# Mutations in a minibinder against the Plexin-A3 IPT/TIG domain

A loop leucine, the first of an adjacent pair, marks the centre of the site studied here on the IPT/TIG domain of human Plexin-A3. The binder is a 70-residue, three-helix minibinder. All structures and effects on binding described here are computed by structure prediction, and none has been measured in a laboratory.

Target sequence: PRITQIHPLVGPKEGGTRVTIVGENLGLLSREVGLRVAGVRCNSIPAEYISAERIVCEMEESLVPSPPPGPVELCVGDCSADFRTQSEQVYSFV

Starting binder sequence: SRRALLRRFRRLLRRAERAGLPRDDIEEIRAKIRYRARETEGEEARIERNMRYEIAHLRKIVERQERALQ

Computed backbone of the complex, before any changes:
């Protein structure tokens, strides 16, 4: 898998933001794809319009008072080293 | 060819259905097949490479599911 773009790059620590992740070979089934955005779990959303090059996930609430910015981390299946990646872009909290 | 890859994709999907993959998973895969059948953006070779990856991944999922039934 490979991430080439994410958006938005900012969102509230309370969660609920739908983050779009664009890349290549991001997985076949949304339930086998694990996503963390700046360390916060982001739950993939199945959609009929999403290709293997685009995943949308919904941010959970951050559990820390001042969550630091960080990349999107994606893994497929068992998250072995060959089946995970992270974005070069960084997500920030407002 | 894309047509041949679509036939393989659909055949594997039917195997997944018979193996008992959950309906939500089946519908998600069906939507991806529809997307690949309609995809006009990008180079055909790129589209086919991505389809081969997806087919290989689906085959592994199906084989895992089939083994769980035995």
């Amino acid at each position: 898998p490979r991430i080439t773009q994410i958006h938005p790059l900012v969102g509230p620590k309370e969660g609920g933001t739908r983050v779009t992740i664009v890349g290549e070979n991001l997985g076949l089934l949304s339930r086998e794809v694990g996503l963390r955005v700046a360390g916060v779990r982001c739950n993939s959303i199945p959609a009929e319009y999403i290709s293997a090059e685009r995943i949308v996930c919904e941010m959970e609430e951050s559990l820390v008072p001042s969550p630091p910015p960080g990349p999107v981390e994606l893994c497929v299946g068992d998250c072995s080293a060959d089946f995970r990646t992270q974005s070069e872009q960084v997500y920030s909290f407002v | 060819s894309r047509r041949a890859l679509l036939r393989r994709f659909r055949r594997l999907l039917r195997r997944a259905e018979r193996a008992g993959l959950p309906r939500d998973d089946i519908e998600e895969i069906r939507a991806k097949i529809r997307y690949r059948a309609r995809e006009t953006e990008g180079e055909e070779a790129r589209i086919e490479r991505n389809m081969r990856y997806e087919i290989a991944h689906l085959r592994k999922i199906v084989e895992r599911q089939e083994r769980a039934l035995q």

In the starting model, that leucine, target L28, is surrounded by binder F9, I29, K32, E54, H57 and L58. On one side, binder D25, E28 and R64 meet target R31, S30 and E32, respectively. On the other, binder R36 and N50 engage target E53. Each candidate is built from and compared with the baseline, the best design up to that point.

## I29T, Y35Q and Y53Q

Placed together in the baseline, I29T, Y35Q and Y53Q appear unfavorable to predicted binding. In the baseline, binder I29 and Y35 on helix 2 rest against the target's L28/L29 pair and S51, respectively, while Y53 on helix 3 covers target N25. The candidate cannot be docked reliably. Loss of nonpolar and aromatic surface is a plausible cause, though no single mutation can be blamed. The baseline stays.

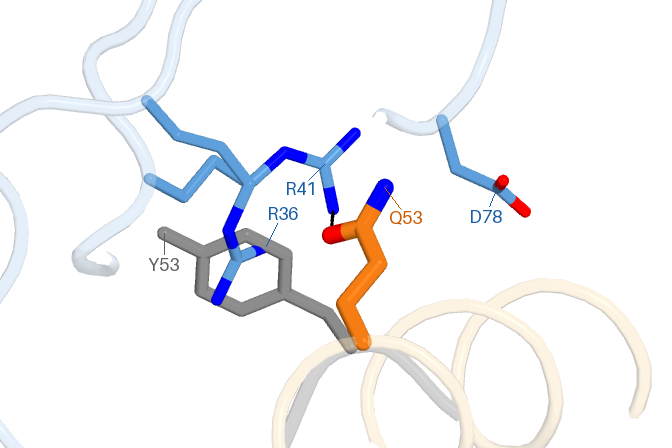
Y53Q with the old binder laid onto the new pose, showing the old side chain in gray, the new one in orange and target R36, R41 and D78 in blue. Dashes in these pictures mark polar contacts in a single prediction; some don't hold up in repeat predictions, and the text doesn't count them.

## R64H

Introducing R64H leaves predicted affinity about the same. Binder R64, late in helix 3, forms a salt bridge with target E32, whereas the shorter, mostly neutral histidine finds no lasting partner. Elsewhere some packing is lost, and binder K32 and Y35 gain hydrogen bonds to the target. The salt bridge seems dispensable or compensated, and the baseline keeps R64.

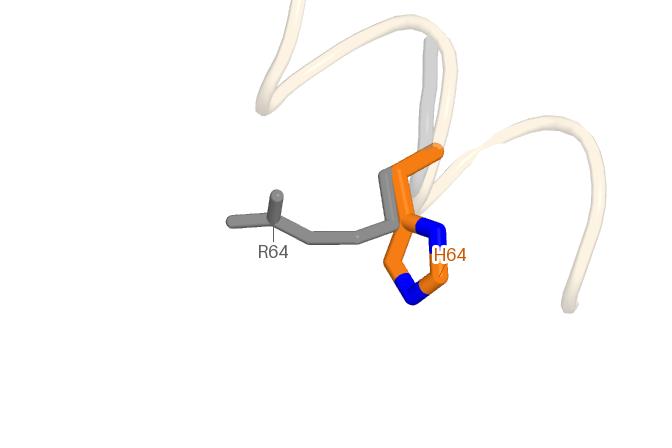
R64H with the old binder laid onto the new pose and no target residue near enough to draw.

## E28A, E48L and R64E

Together, E28A, E48L and R64E make the design bind worse in the prediction. Binder E28 on helix 2 lies against target L29 and hydrogen-bonds to the side chain and backbone of S30, bonds an alanine side chain cannot make. R64E puts a negative charge where arginine paired with target E32, and binder E48 has no stable contact to lose. Missing bonds or repulsion could be responsible, but the new placement is too uncertain to tell. None is kept.

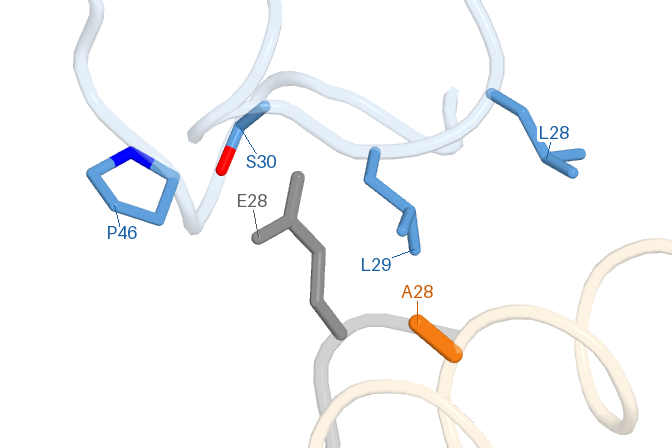
E28A with target L28, L29, S30 and P46.

## E27D, E39Q and H57Q

Under E27D, E39Q and H57Q, predicted binding is better. Binder positions 27, on helix 2, and 39, in a loop, have no persistent target contact before or after. On helix 3, H57 lies against target G27 and L28 and hydrogen-bonds to the L28 backbone, while Q57 only grazes target L28, V76 and F83. These contacts do not explain the gain. All three mutations enter the baseline.

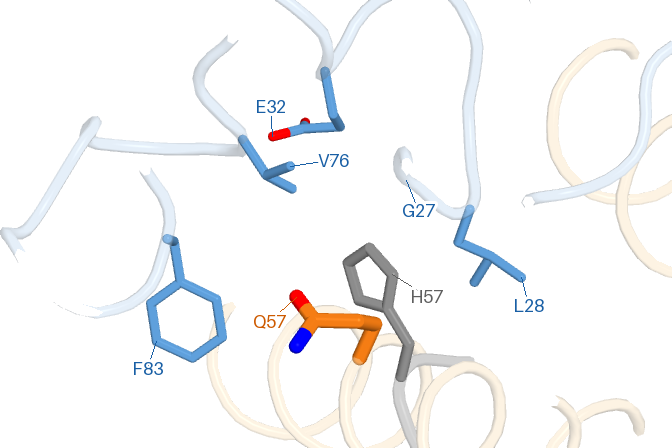
H57Q with target G27, L28, E32, V76 and F83.

## E43D and I61T

The candidate with E43D and I61T shows improved binding in the model. Binder loop position 43 does not engage the target in either form. On helix 3, I61 presses against target L29 and E32, whereas T61 hydrogen-bonds to E32. A hydroxyl plausibly suits that carboxylate better than a hydrocarbon does, although this candidate does not separate the two mutations. Both are carried forward.

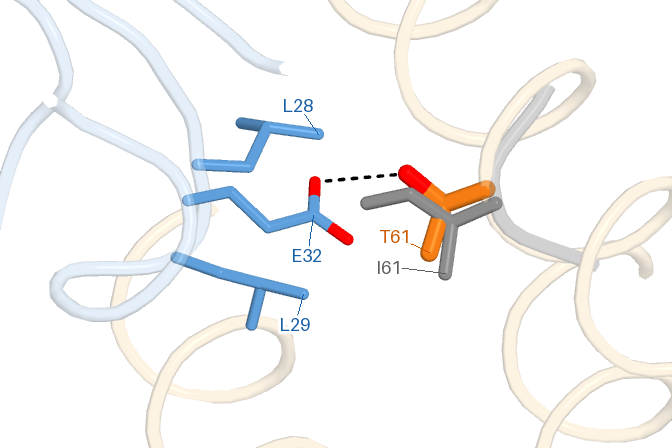
I61T with target L28, L29 and E32.

## D25Y, N50E and T61L

For D25Y, N50E and T61L, the prediction is far worse binding. In the baseline, binder D25 on helix 2 forms a salt bridge with target R31, and N50 and T61 on helix 3 hydrogen-bond to target N25 and E32. The candidate has no dependable bound arrangement. Disturbing three polar contacts while adding an acid near target E24 and E53 may account for this. The baseline is unchanged.

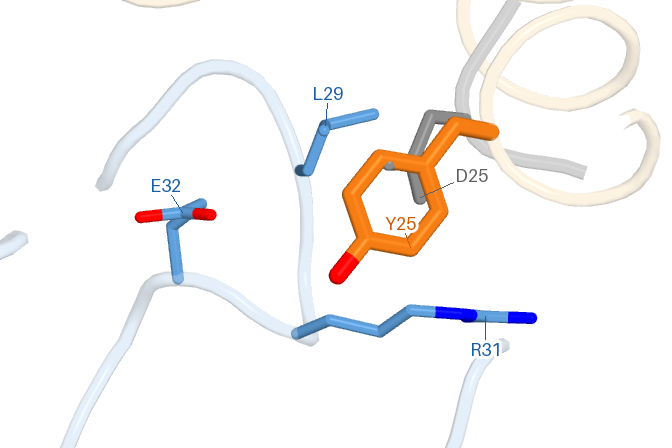
D25Y with target L29, R31 and E32.

## Y35N, R46N and N50L

Placed in the baseline, Y35N, R46N and N50L seem largely inconsequential for predicted binding. Binder position 35 trades contacts with target S51 and E53 for a hydrogen bond to the I50 backbone. On helix 3, R46N removes a salt bridge with target E24, but binder R49 takes it up. Binder L50 leans on target E24 and bonds to N25 through its own backbone. The exchanges apparently balance, and the mutations are not adopted.

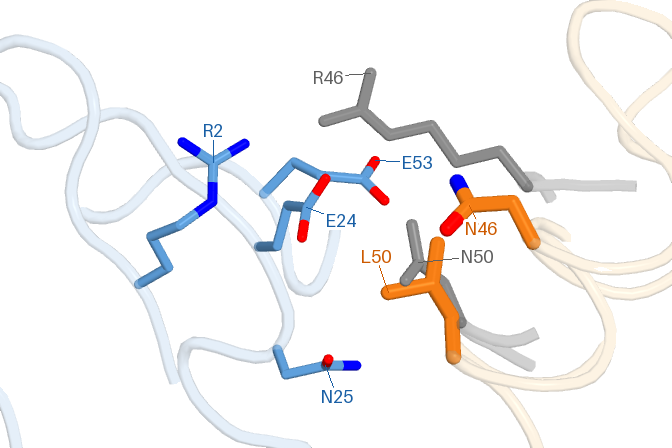
N50L and R46N with target R2, E24, N25 and E53.

## F9L, Y35S and R46Y

Introducing F9L, Y35S and R46Y sharply lowers predicted affinity. Binder F9 on helix 1 only brushes target L28 in the baseline, Y35 meets target S51 and E53, and R46 pairs with target E24 near the like-charged R2. The candidate yields no trustworthy complex. Since positions 35 and 46 accept asparagine in the preceding candidate, the cause may lie in these particular replacements or in a role for F9 in supporting the helical bundle. All three are discarded.

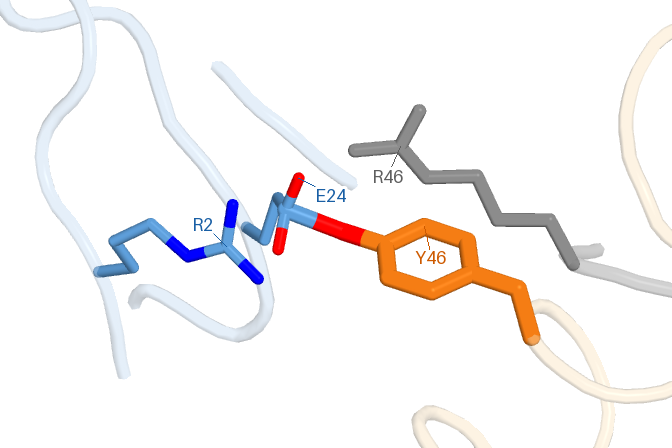
R46Y with target R2 and E24.

## L58F

L58F is predicted to make the design bind worse. Binder L58 on helix 3 makes only light contact with target L28. Phenylalanine makes fuller contact, but the binder shifts, and its K32 loses target Y49 and S51 while gaining a hydrogen bond to the I50 backbone. The ring may be too bulky for the original fit, so closer local packing comes at a cost elsewhere. L58 is retained.

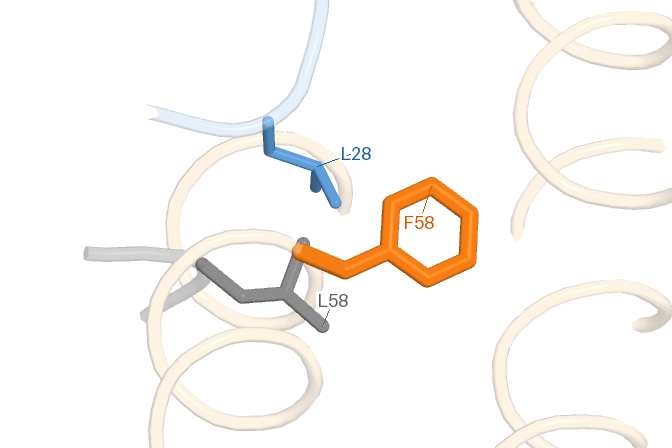
L58F with target L28.

## K32D and Q57V

Under K32D and Q57V, modelled binding is worse. Binder K32 on helix 2 lies along target L28, Y49 and S51 and hydrogen-bonds to the backbones of L28 and Y49. Aspartate, short and unable to donate such bonds, keeps only packing against L28. At binder position 57, valine replaces several glancing contacts with packing against target F83. Losing the lysine's bridge between two target loops is a likely cause, though it is not isolated. Neither mutation is kept.

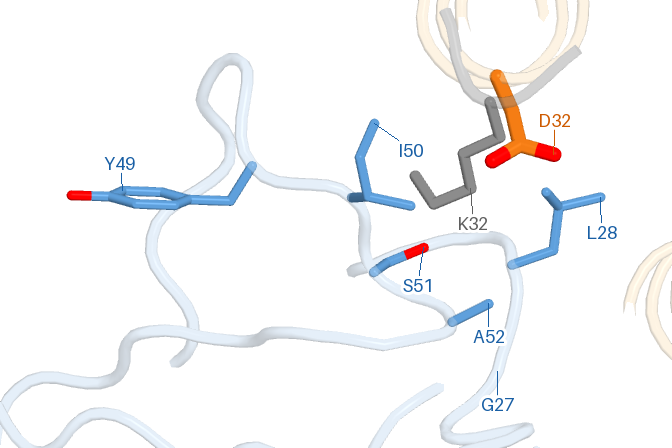
K32D with target G27, L28, Y49, I50, S51 and A52.

## D25L, R46K and Y53L

The candidate with D25L, R46K and Y53L shows greatly reduced binding in the prediction. Leucine cannot reproduce binder D25's salt bridge with target R31, and Y53L removes a ring that rests on target N25 and F83. R46K preserves the charge facing target E24, so it looks the mildest change. The model finds no convincing placement, leaving the individual costs unknown, and the baseline stands.

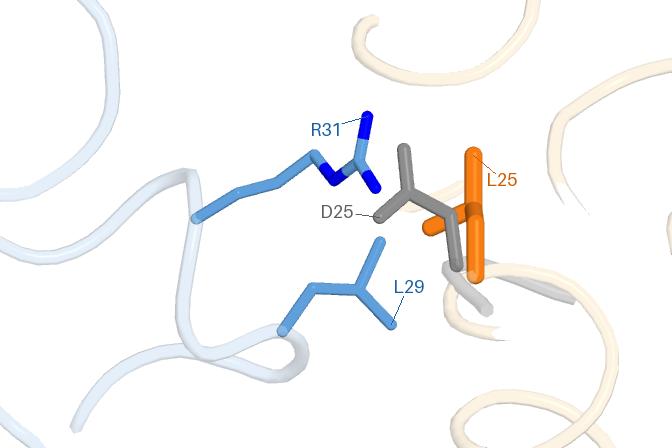
D25L with target L29 and R31.

## Q57R, K60E and T61L

For Q57R, K60E and T61L, the prediction is better binding. Where binder Q57 only skims the target, R57 lies against L28 and forms a salt bridge with E32. Also on helix 3, K60E gives up a faint contact with target F83, and T61L exchanges the hydrogen bond to E32 for packing against target L29. Arginine's long aliphatic stem and charged tip plausibly suit this neighboring leucine and acid, but the gain belongs to the set. All three join the baseline.

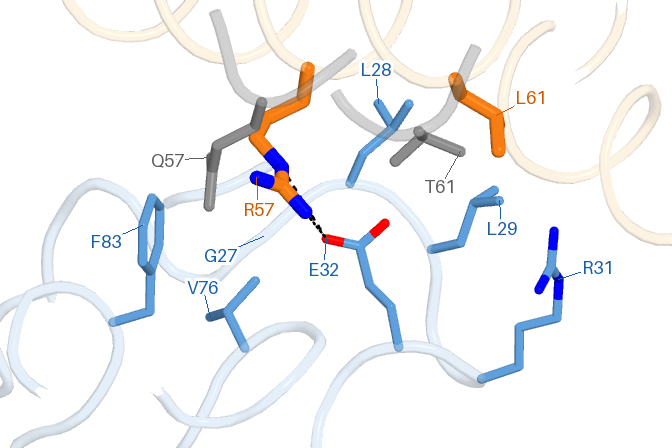
Q57R and T61L with target G27, L28, L29, R31, E32, V76 and F83.

## D25W and Q39K

Placed in the baseline, D25W and Q39K appear unfavorable to computed binding. Binder W25 still lies against target L29 and R31 but lacks aspartate's salt bridge. Loop position 39 remains without a steady partner, and binder K32 and L61 lose some packing. The result suggests that bulk does not replace charge opposite target R31. Both mutations are dropped.

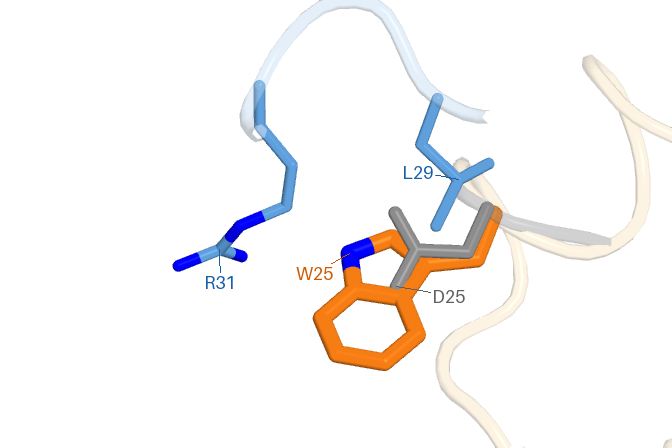
D25W with target L29 and R31.

## L61T

Introducing L61T raises predicted affinity. Binder L61 rests on target L29, whereas threonine sits lightly beside L29, R31 and E32, without its earlier hydrogen bond. Binder E28 also gains packing against target S30. This single mutation suggests that a small polar residue suits this partly charged edge, and that the earlier set containing T61L gained despite its leucine. T61 is carried forward.

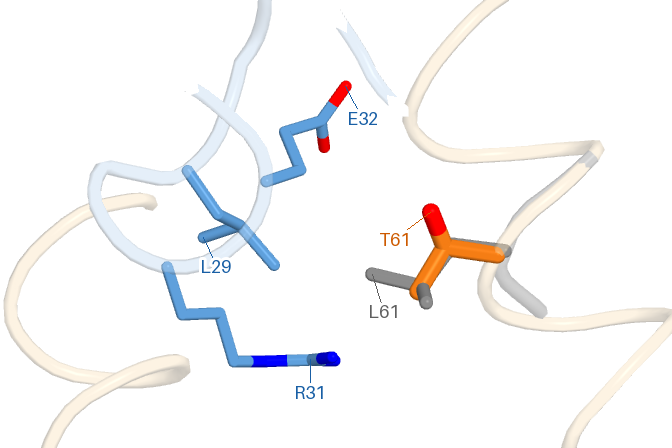
L61T with target L29, R31 and E32.

## R23P and R57Q

Under R23P and R57Q, predicted binding is far worse. Binder Q57 contacts target G27 and L28 and hydrogen-bonds to the L28 backbone, but the salt bridge with E32 is gone, as is binder K32's bond to target Y49. Binder position 23 has no stable target contact in either form, yet proline could distort the start of helix 2. Since earlier baselines carry Q57, the lost charge may not be the whole explanation. Neither mutation is adopted.

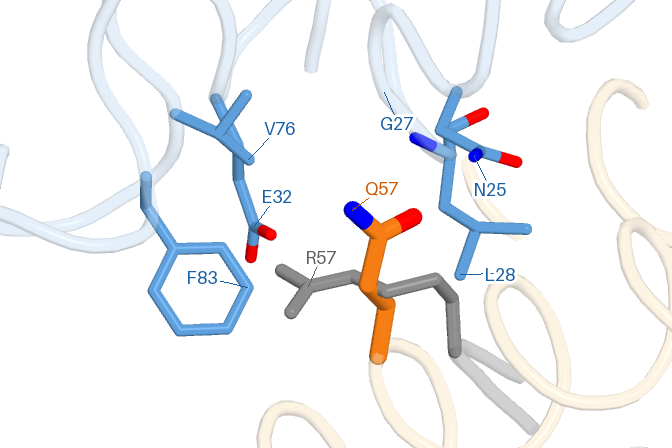
R57Q with target N25, G27, L28, E32, V76 and F83.

## The resulting design

The best design overall is the baseline reached with L61T. It differs from the start by E27D, E39Q, E43D, H57R, K60E and I61T, has a confidently modelled interface, and is predicted to bind far better.

Final binder sequence: SRRALLRRFRRLLRRAERAGLPRDDIDEIRAKIRYRARQTEGDEARIERNMRYEIARLRETVERQERALQ

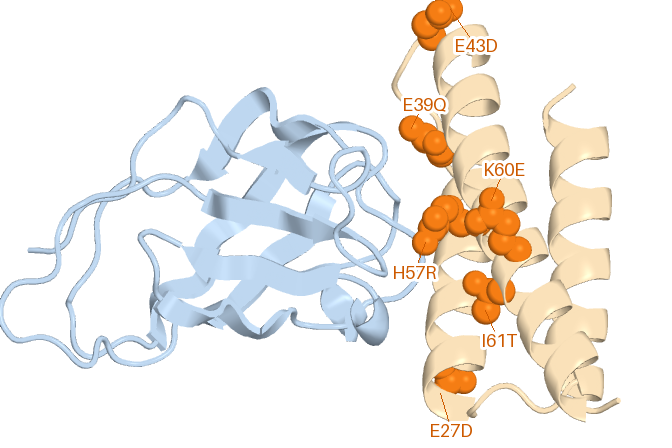
The whole final complex, with the target in pale blue, the binder in pale orange and side chains that differ from the start as orange spheres.

## What the target asks of a binder

The predictions favor two helices enclosing target L28 and L29, with polar contacts around them. Binder I29 and L58 supply medium-sized aliphatic side chains. Long, positive K32 and R57 also cover target L28, the first bonding to the backbones of two loops and the second pairing with E32. Acids suit binder positions 25 and 28, opposite target R31 and S30, and position 61 does better with threonine than with leucine.

On the other flank, binder Y35 covers target I50 and S51, binder Y53 covers target N25, G27 and A52, and binder R36 and R46 pair with target E53 and E24. Positions 35, 46 and 50 tolerate at least one combined replacement.

The predictions disfavor phenylalanine at binder position 58. They also argue against removing D25, E28, K32 or Y53 and against proline at position 23, although those cautions rest on candidates with several mutations at once.